Substitutions in a nanobody against an ArsR/SmtB family metalloregulator

The nanobody covered a patch of helix, strand and loop on its target, an ArsR/SmtB family transcription factor from Halieaceae, including an extended stretch near the C-terminus. Nothing was assayed: all structures and effects on binding were computed. Numbering is sequential along each chain and follows no antibody scheme.

Target: MDAHQVFSVLANETRLRCLNLVLRYDEICVCELVDTLGISQPTVSKALSALKQAGILADRRDARWTYYRKNPAMPEWIGAIVSSTLRHLRHLEPYRGDSDRFVPQMAMGGGGKCAV

Starting nanobody: DVQLVESGGGSVQAGGSLRLSCAASGKTIRDYVMGWFRQAPGKEREGVAAGVSRGGRTYYADSVKGRFTVSLDNAENTVYLQMNSLKPEDTALYYCAAVRIRGGILFKDSDFDYWGQGTQVTVSS

Predicted complex (target, then binder):
Amino acid sequence: MDAHQVFSVLANETRLRCLNLVLRYDEICVCELVDTLGISQPTVSKALSALKQAGILADRRDARWTYYRKNPAMPEWIGAIVSSTLRHLRHLEPYRGDSDRFVPQMAMGGGGKCAV
Amino acid sequence: DVQLVESGGGSVQAGGSLRLSCAASGKTIRDYVMGWFRQAPGKEREGVAAGVSRGGRTYYADSVKGRFTVSLDNAENTVYLQMNSLKPEDTALYYCAAVRIRGGILFKDSDFDYWGQGTQVTVSS
């Protein structure tokens, strides 16, 4: 994957908002992103898929939910770009507000809100 | 690490009220999900109520909705459980619990890392 492709993936506000939350909170369910961002599930899912295809995020399935996390195999130079970018963005809107509004999905202890 | 100390338990007649407190130290509760669990004799420990100070979000088990209220006081680093309209079925050992805010937390005791010693609540008919 070349540098042009990495920057192209990152040049999108929805993808940056998703990326900020996933990396700040370690592992996030799709529905937690939908709830926090107020963006439709299909749009959030497309953003996450693009970040996964770029090797920035990895997903896993747990029975009923899909979770996203930092890709442990992400190339170090891509990780440096992402870290530097988010370090700046976390102090700016909408990224700061996104982090302030984030809450985990605690009501899921027998009935899931997240779509598989 | 976070240390949690519960207080406010006791005996009360059905229909009565109690207010539990959980004082936290070591870390600010602002960075944690704060939860209340309970365990009745012979039963598994179950989630009762939880909250985060960020965004004001709270969760209640169906069995306590409308009767119990969780609140968080960042200045005193303390979490409260106001229990109204108490029933004999609410008799249990009540625990305060905490876990650092992250995605994917379910309201299960295995998700919570820090626990108090518990405070007994007894509701007589």

Initially, the binder's CDR2 lay against target Y25, D35, V103 and M106, while CDR3 reached target Y25, E27, E32, F102 and P104. Each mutant was made from the best design so far and compared with it.

1. G51R with R102Y was predicted to impair binding severely. Binder G51, in CDR2, had made no steady contact, and R102, in CDR3, had only grazed target Y25, F102 and P104. The mutant could not be placed reliably on the target, which such sparse contacts did not explain.

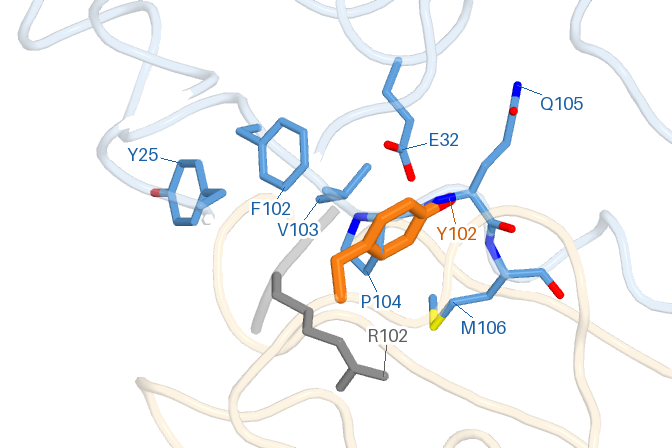
R102Y is overlaid on the earlier pose near target Y25, F102 and P104, with the old side chain gray, the new one orange and target residues blue. These views use one predicted model apiece and draw its polar contacts as dashes; the text goes by what most predictions agree on, which may be fewer bonds.

2. With G103F and F107W applied in CDR3, predicted binding was greatly reduced. The backbone of binder G103 had hydrogen-bonded to those of target Y25 and E27, whereas binder F107 had no regular partner. No convincing complex emerged, perhaps because so close an approach between main chains left no room for a phenyl ring, although the tryptophan may have contributed.

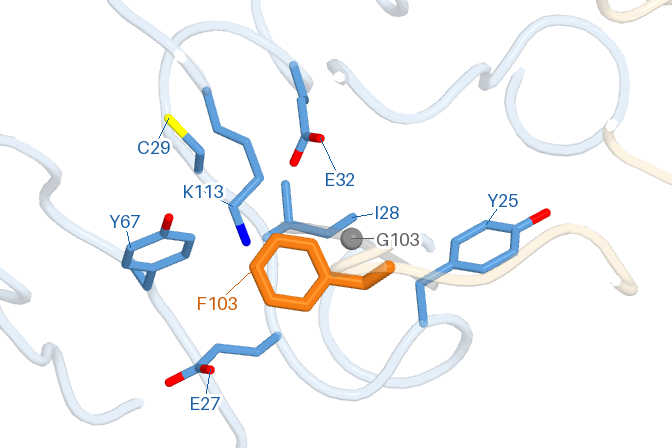
G103F is shown with target Y25, E27, I28, E32 and Y67.

3. By the model's reckoning, the R54K, F107Y mutant bound about as well as the starting design, which was retained. In CDR2, R54 had hydrogen-bonded to target Y25 while sitting near the like charge of target R24; lysine bonded instead to the backbone of target S99 and F102. The new tyrosine rested on target A107. These changes may have been minor or may have offset each other.

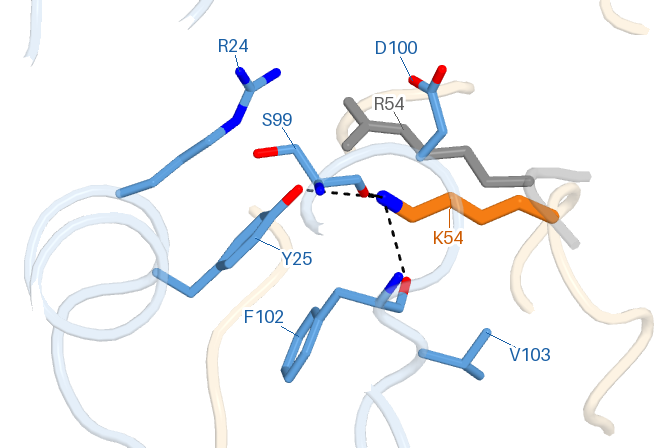
R54K is shown with target R24, Y25, S99 and F102.

4. The model indicated that R57P with K108R strengthened the interface, and both were carried forward. In CDR2, proline kept the packing of R57 against target V103 but gave up its salt bridge to target D35. In CDR3, where K108 had lacked a steady partner, arginine formed a salt bridge with target D62. Its broad guanidinium group may have reached the carboxylate more readily, though this pair alone could not assign the credit.

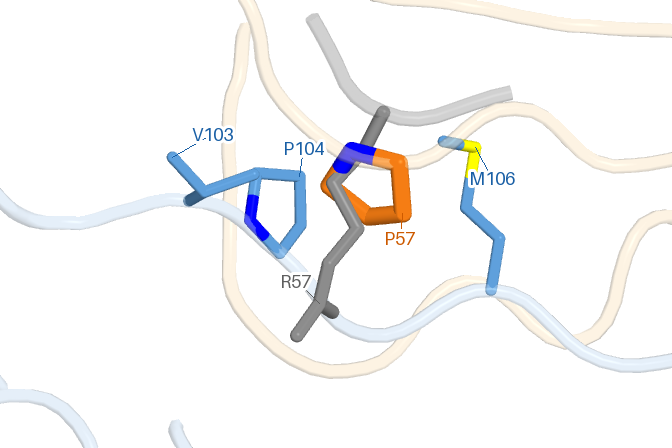
R57P is shown near target V103, P104 and M106, with the old binder overlaid on the new pose.

5. As for R108L, it weakened the predicted affinity. Leucine could not replace the salt bridge to target D62 and found no other lasting contact. Binder L106 also came away from that aspartate, and binder G104 lost a hydrogen bond to target Y67. A new salt bridge between binder R30 and target D100 apparently did not compensate, supporting a useful role for R108.

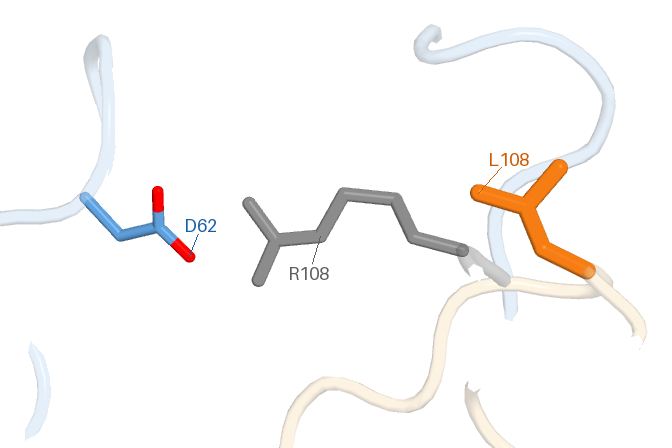
R108L is shown beside target D62.

6. R54P with I105S was expected to impair binding badly. By now binder R54 hydrogen-bonded to target Y25 and the backbone of target F102, while I105 in CDR3 paired with the backbone of target Q105 and A107 and leaned on target M106. The mutant had no dependable pose. Proline lacks arginine's hydrogen-bond donors and serine offers little hydrophobic surface, so either could have been responsible.

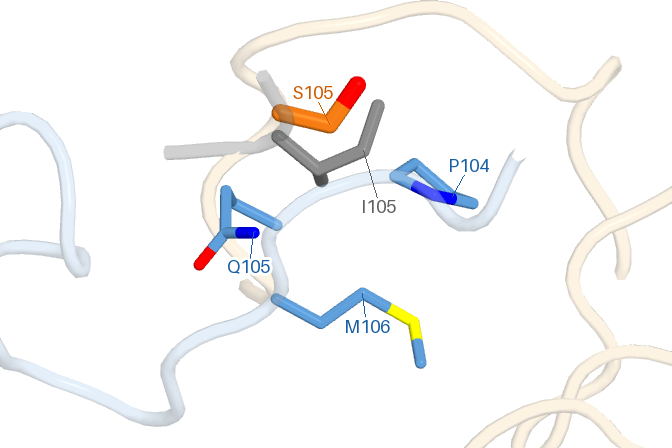
I105S is shown with target P104, Q105 and M106.

7. With P57R and Y59V applied in CDR2, modelled binding was enhanced, and this became the best design so far. Where proline had touched only target V103, the restored arginine hydrogen-bonded to the backbone of target V103 and P104 and lay along V103, Q105 and M106. Valine kept the tyrosine's contacts with target M106, A107 and M108, and binder F107 now met target M108. The smaller valine may have let arginine settle differently than it had at the start.

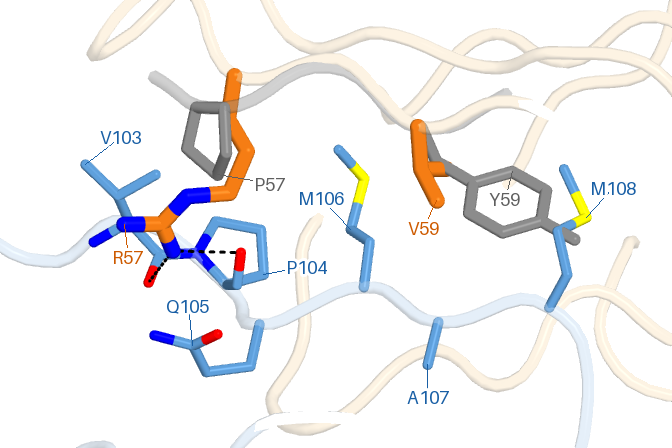
P57R and Y59V are shown along target residues V103 to M108.

8. The G104L, I105F mutant was, by the model's reckoning, a weaker binder than the best design so far. The backbone of G104, in CDR3, had hydrogen-bonded to target E32 and Y67; leucine kept only the first bond but added packing against target W65, Y67 and Q105. Phenylalanine preserved the backbone pairing of binder I105 and touched target M106. The extra bulk may have displaced neighbours, since binder L106 lost target W65 and binder R108 lost its salt bridge.

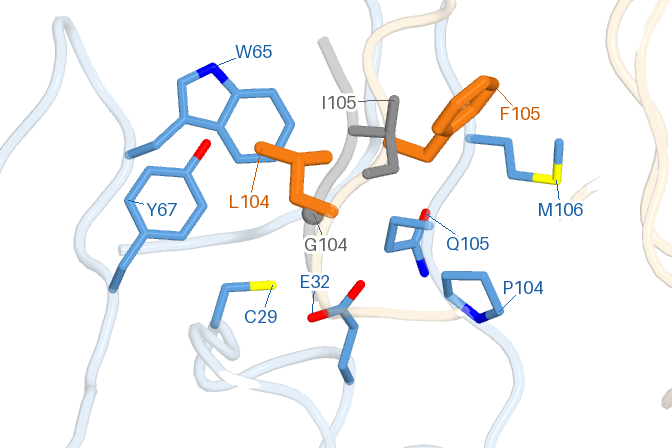
G104L and I105F are shown with target E32, W65, Y67, Q105 and M106.

9. According to the model, G51N with R108K greatly weakened the interface. Binder G51 had only brushed target M106, and asparagine made no steady contact. Returning to lysine removed the salt bridge to target D62, so positive charge alone seemed insufficient there. Binder R54 also lost its bonds to target Y25, S99 and F102, possibly because a side chain at position 51 distorted CDR2.

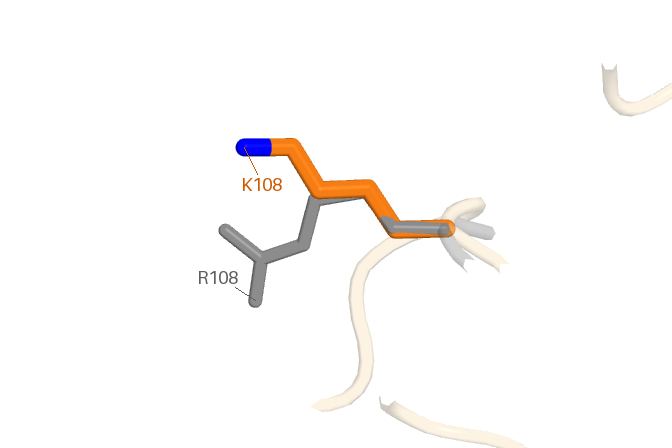
R108K is shown with the old binder overlaid on the new pose and no target residue near enough to draw.

10. For R54F with L106T, predicted affinity fell sharply. Binder R54 had hydrogen-bonded to target Y25, S99 and F102, whereas phenylalanine, with no side-chain donors, merely skimmed the surface. In CDR3, L106 had rested against target D62 and W65 and paired with the backbone of target G109; threonine touched only target G110. Binder R57 lost its bonds to the target backbone too, so the damage spanned both loops and could not be pinned on one substitution.

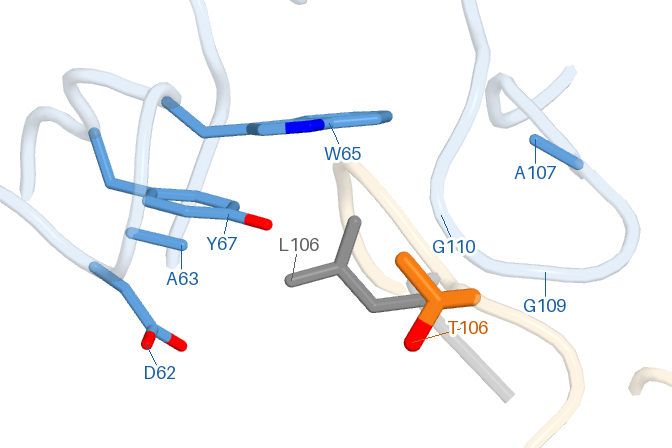
L106T is shown with target D62, W65, G109 and G110.

11. G103R was predicted to impair binding severely. The binder's glycine had paired with the backbone of target E27, and with arginine there no reliable complex was found. Since this substitution came alone, it reinforced the suspicion from mutant 2 that the position needed glycine's small size or backbone freedom, even with acidic target residues nearby.

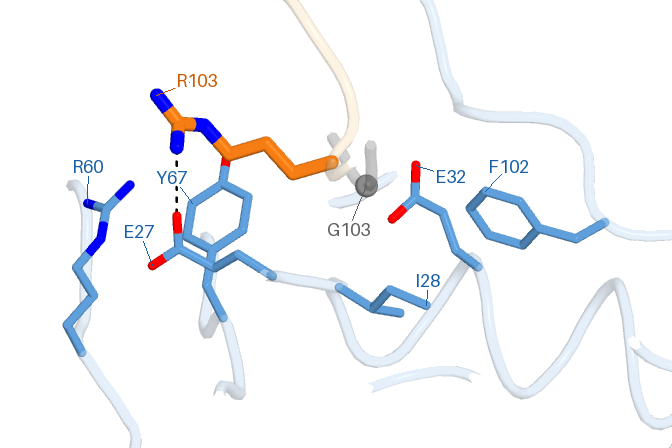
G103R is shown with target E27, E32, R60 and Y67.

12. With G55L applied in CDR2, computed binding was reduced. Leucine packed against target V103, which glycine had scarcely reached. However, binder V52 came off target P104, and binder R57 lost its hydrogen bonds to the backbone of target V103 and P104. The added hydrophobic contact seemed a poor exchange for that network.

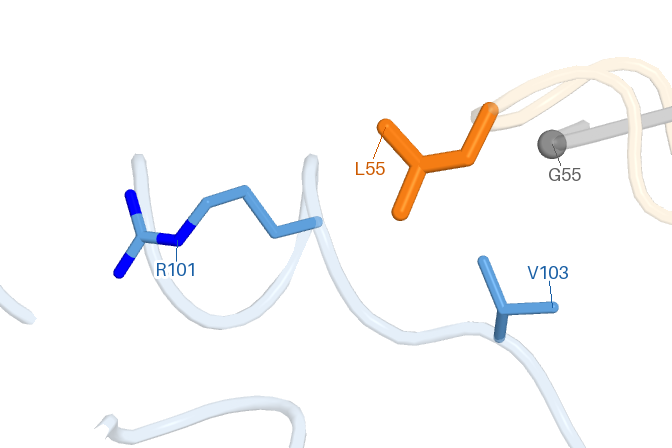
G55L is shown beside target R101 and V103.

13. The model judged the F107M mutant a stronger binder, and it became the best design so far. In CDR3, phenylalanine had lain against target M108 alone, whereas methionine touched both target A107 and M108. A flexible, unbranched side chain probably followed this extended segment more closely than a rigid ring could.

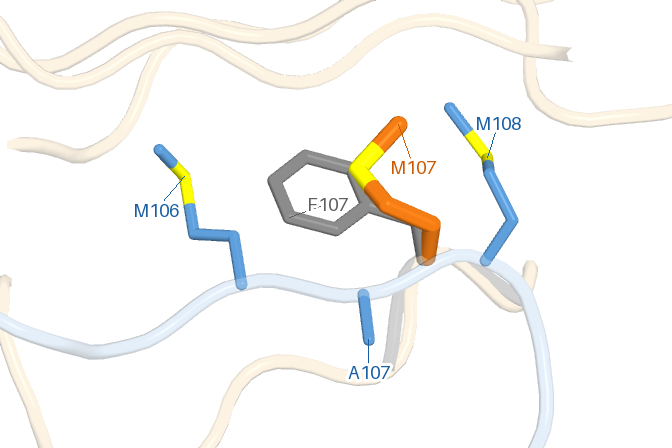
F107M is shown with target M106, A107 and M108.

14. The model indicated that I105L with L106K weakened the interface considerably. Binder L105 kept the backbone bond to target A107 but lost the one to target Q105, along with the packing against target M106. Binder K106 gained a salt bridge and a hydrogen bond to target D62 and still touched target W65, but no longer paired with target G109. The new charge pair apparently could not make up for the loosened main-chain pairing.

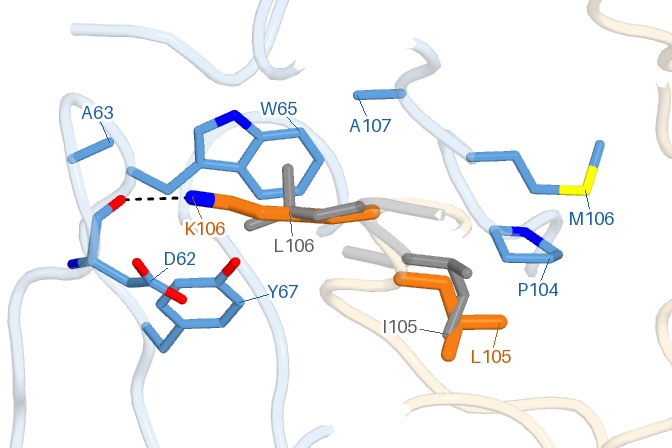
I105L and L106K are shown with target D62, W65, Y67, M106 and A107.

15. As for R102M with G104A, predicted affinity was much lower. Binder R102 had by now formed a salt bridge with target E27, despite the nearby positive charge of target R60, and methionine made only glancing contacts. Alanine, like leucine earlier at binder position 104, packed against target W65, Y67 and Q105 but lost the hydrogen bond to Y67. Even a methyl group may have been too much, though its effect was not separated from the lost salt bridge.

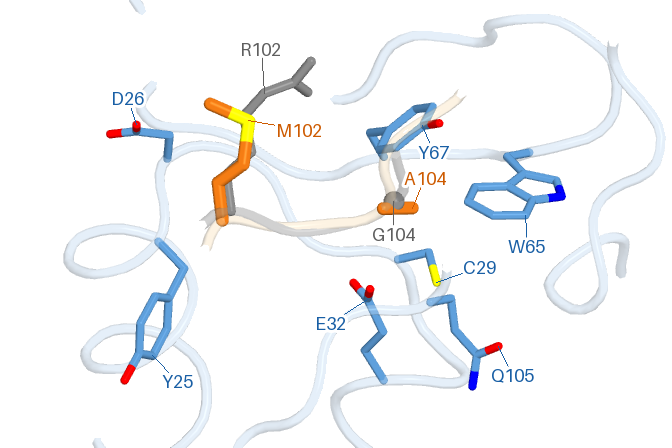
R102M and G104A are shown with target Y25, D26, E32, W65 and Y67.

16. I101D was expected to impair binding severely. In CDR3, isoleucine had nestled against target Y25, F102 and P104, and the aspartate mutant could not be positioned with confidence. Placing a carboxylate among these rings would probably sacrifice hydrophobic packing and strip water from an unpaired charge.

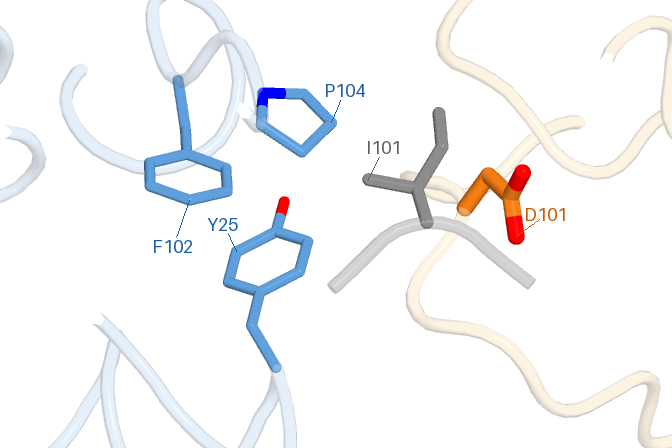
I101D is shown with target Y25, F102 and P104.

The best design overall was mutant 13, which differed from the start by Y59V, F107M and K108R, position 57 having returned to arginine. It was predicted to bind far better than the starting nanobody, with a confidently modelled interface.

Final nanobody: DVQLVESGGGSVQAGGSLRLSCAASGKTIRDYVMGWFRQAPGKEREGVAAGVSRGGRTVYADSVKGRFTVSLDNAENTVYLQMNSLKPEDTALYYCAAVRIRGGILMRDSDFDYWGQGTQVTVSS

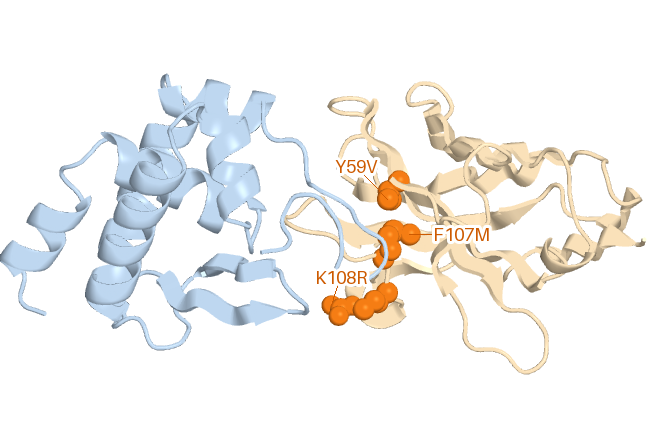
The whole final complex is shown with the target pale blue, the binder pale orange and the side chains that differ from the start as orange spheres.

The predictions favored a binder that gripped the target's segment from S99 to G109 by both backbone and side chains. In CDR2, this meant long hydrogen-bond donors at 54 and 57, with lysine apparently tolerated at 54, and valines at 52 and 59 for packing. In CDR3, it meant hydrophobic I101 against target Y25, F102 and P104, I105 and L106 pairing with the target backbone, and flexible methionine at 107. Arginines at binder positions 102 and 108 met target E27 and D62, with firmer evidence for 108.

The predictions disfavored a negative charge at binder position 101 and bulky replacements for the glycines at 55 and 103. Replacing binder G51 or G104 also fared poorly, though only paired substitutions tested them. Added packing or charge pairs generally did not pay in these models when they came at the cost of backbone hydrogen bonds.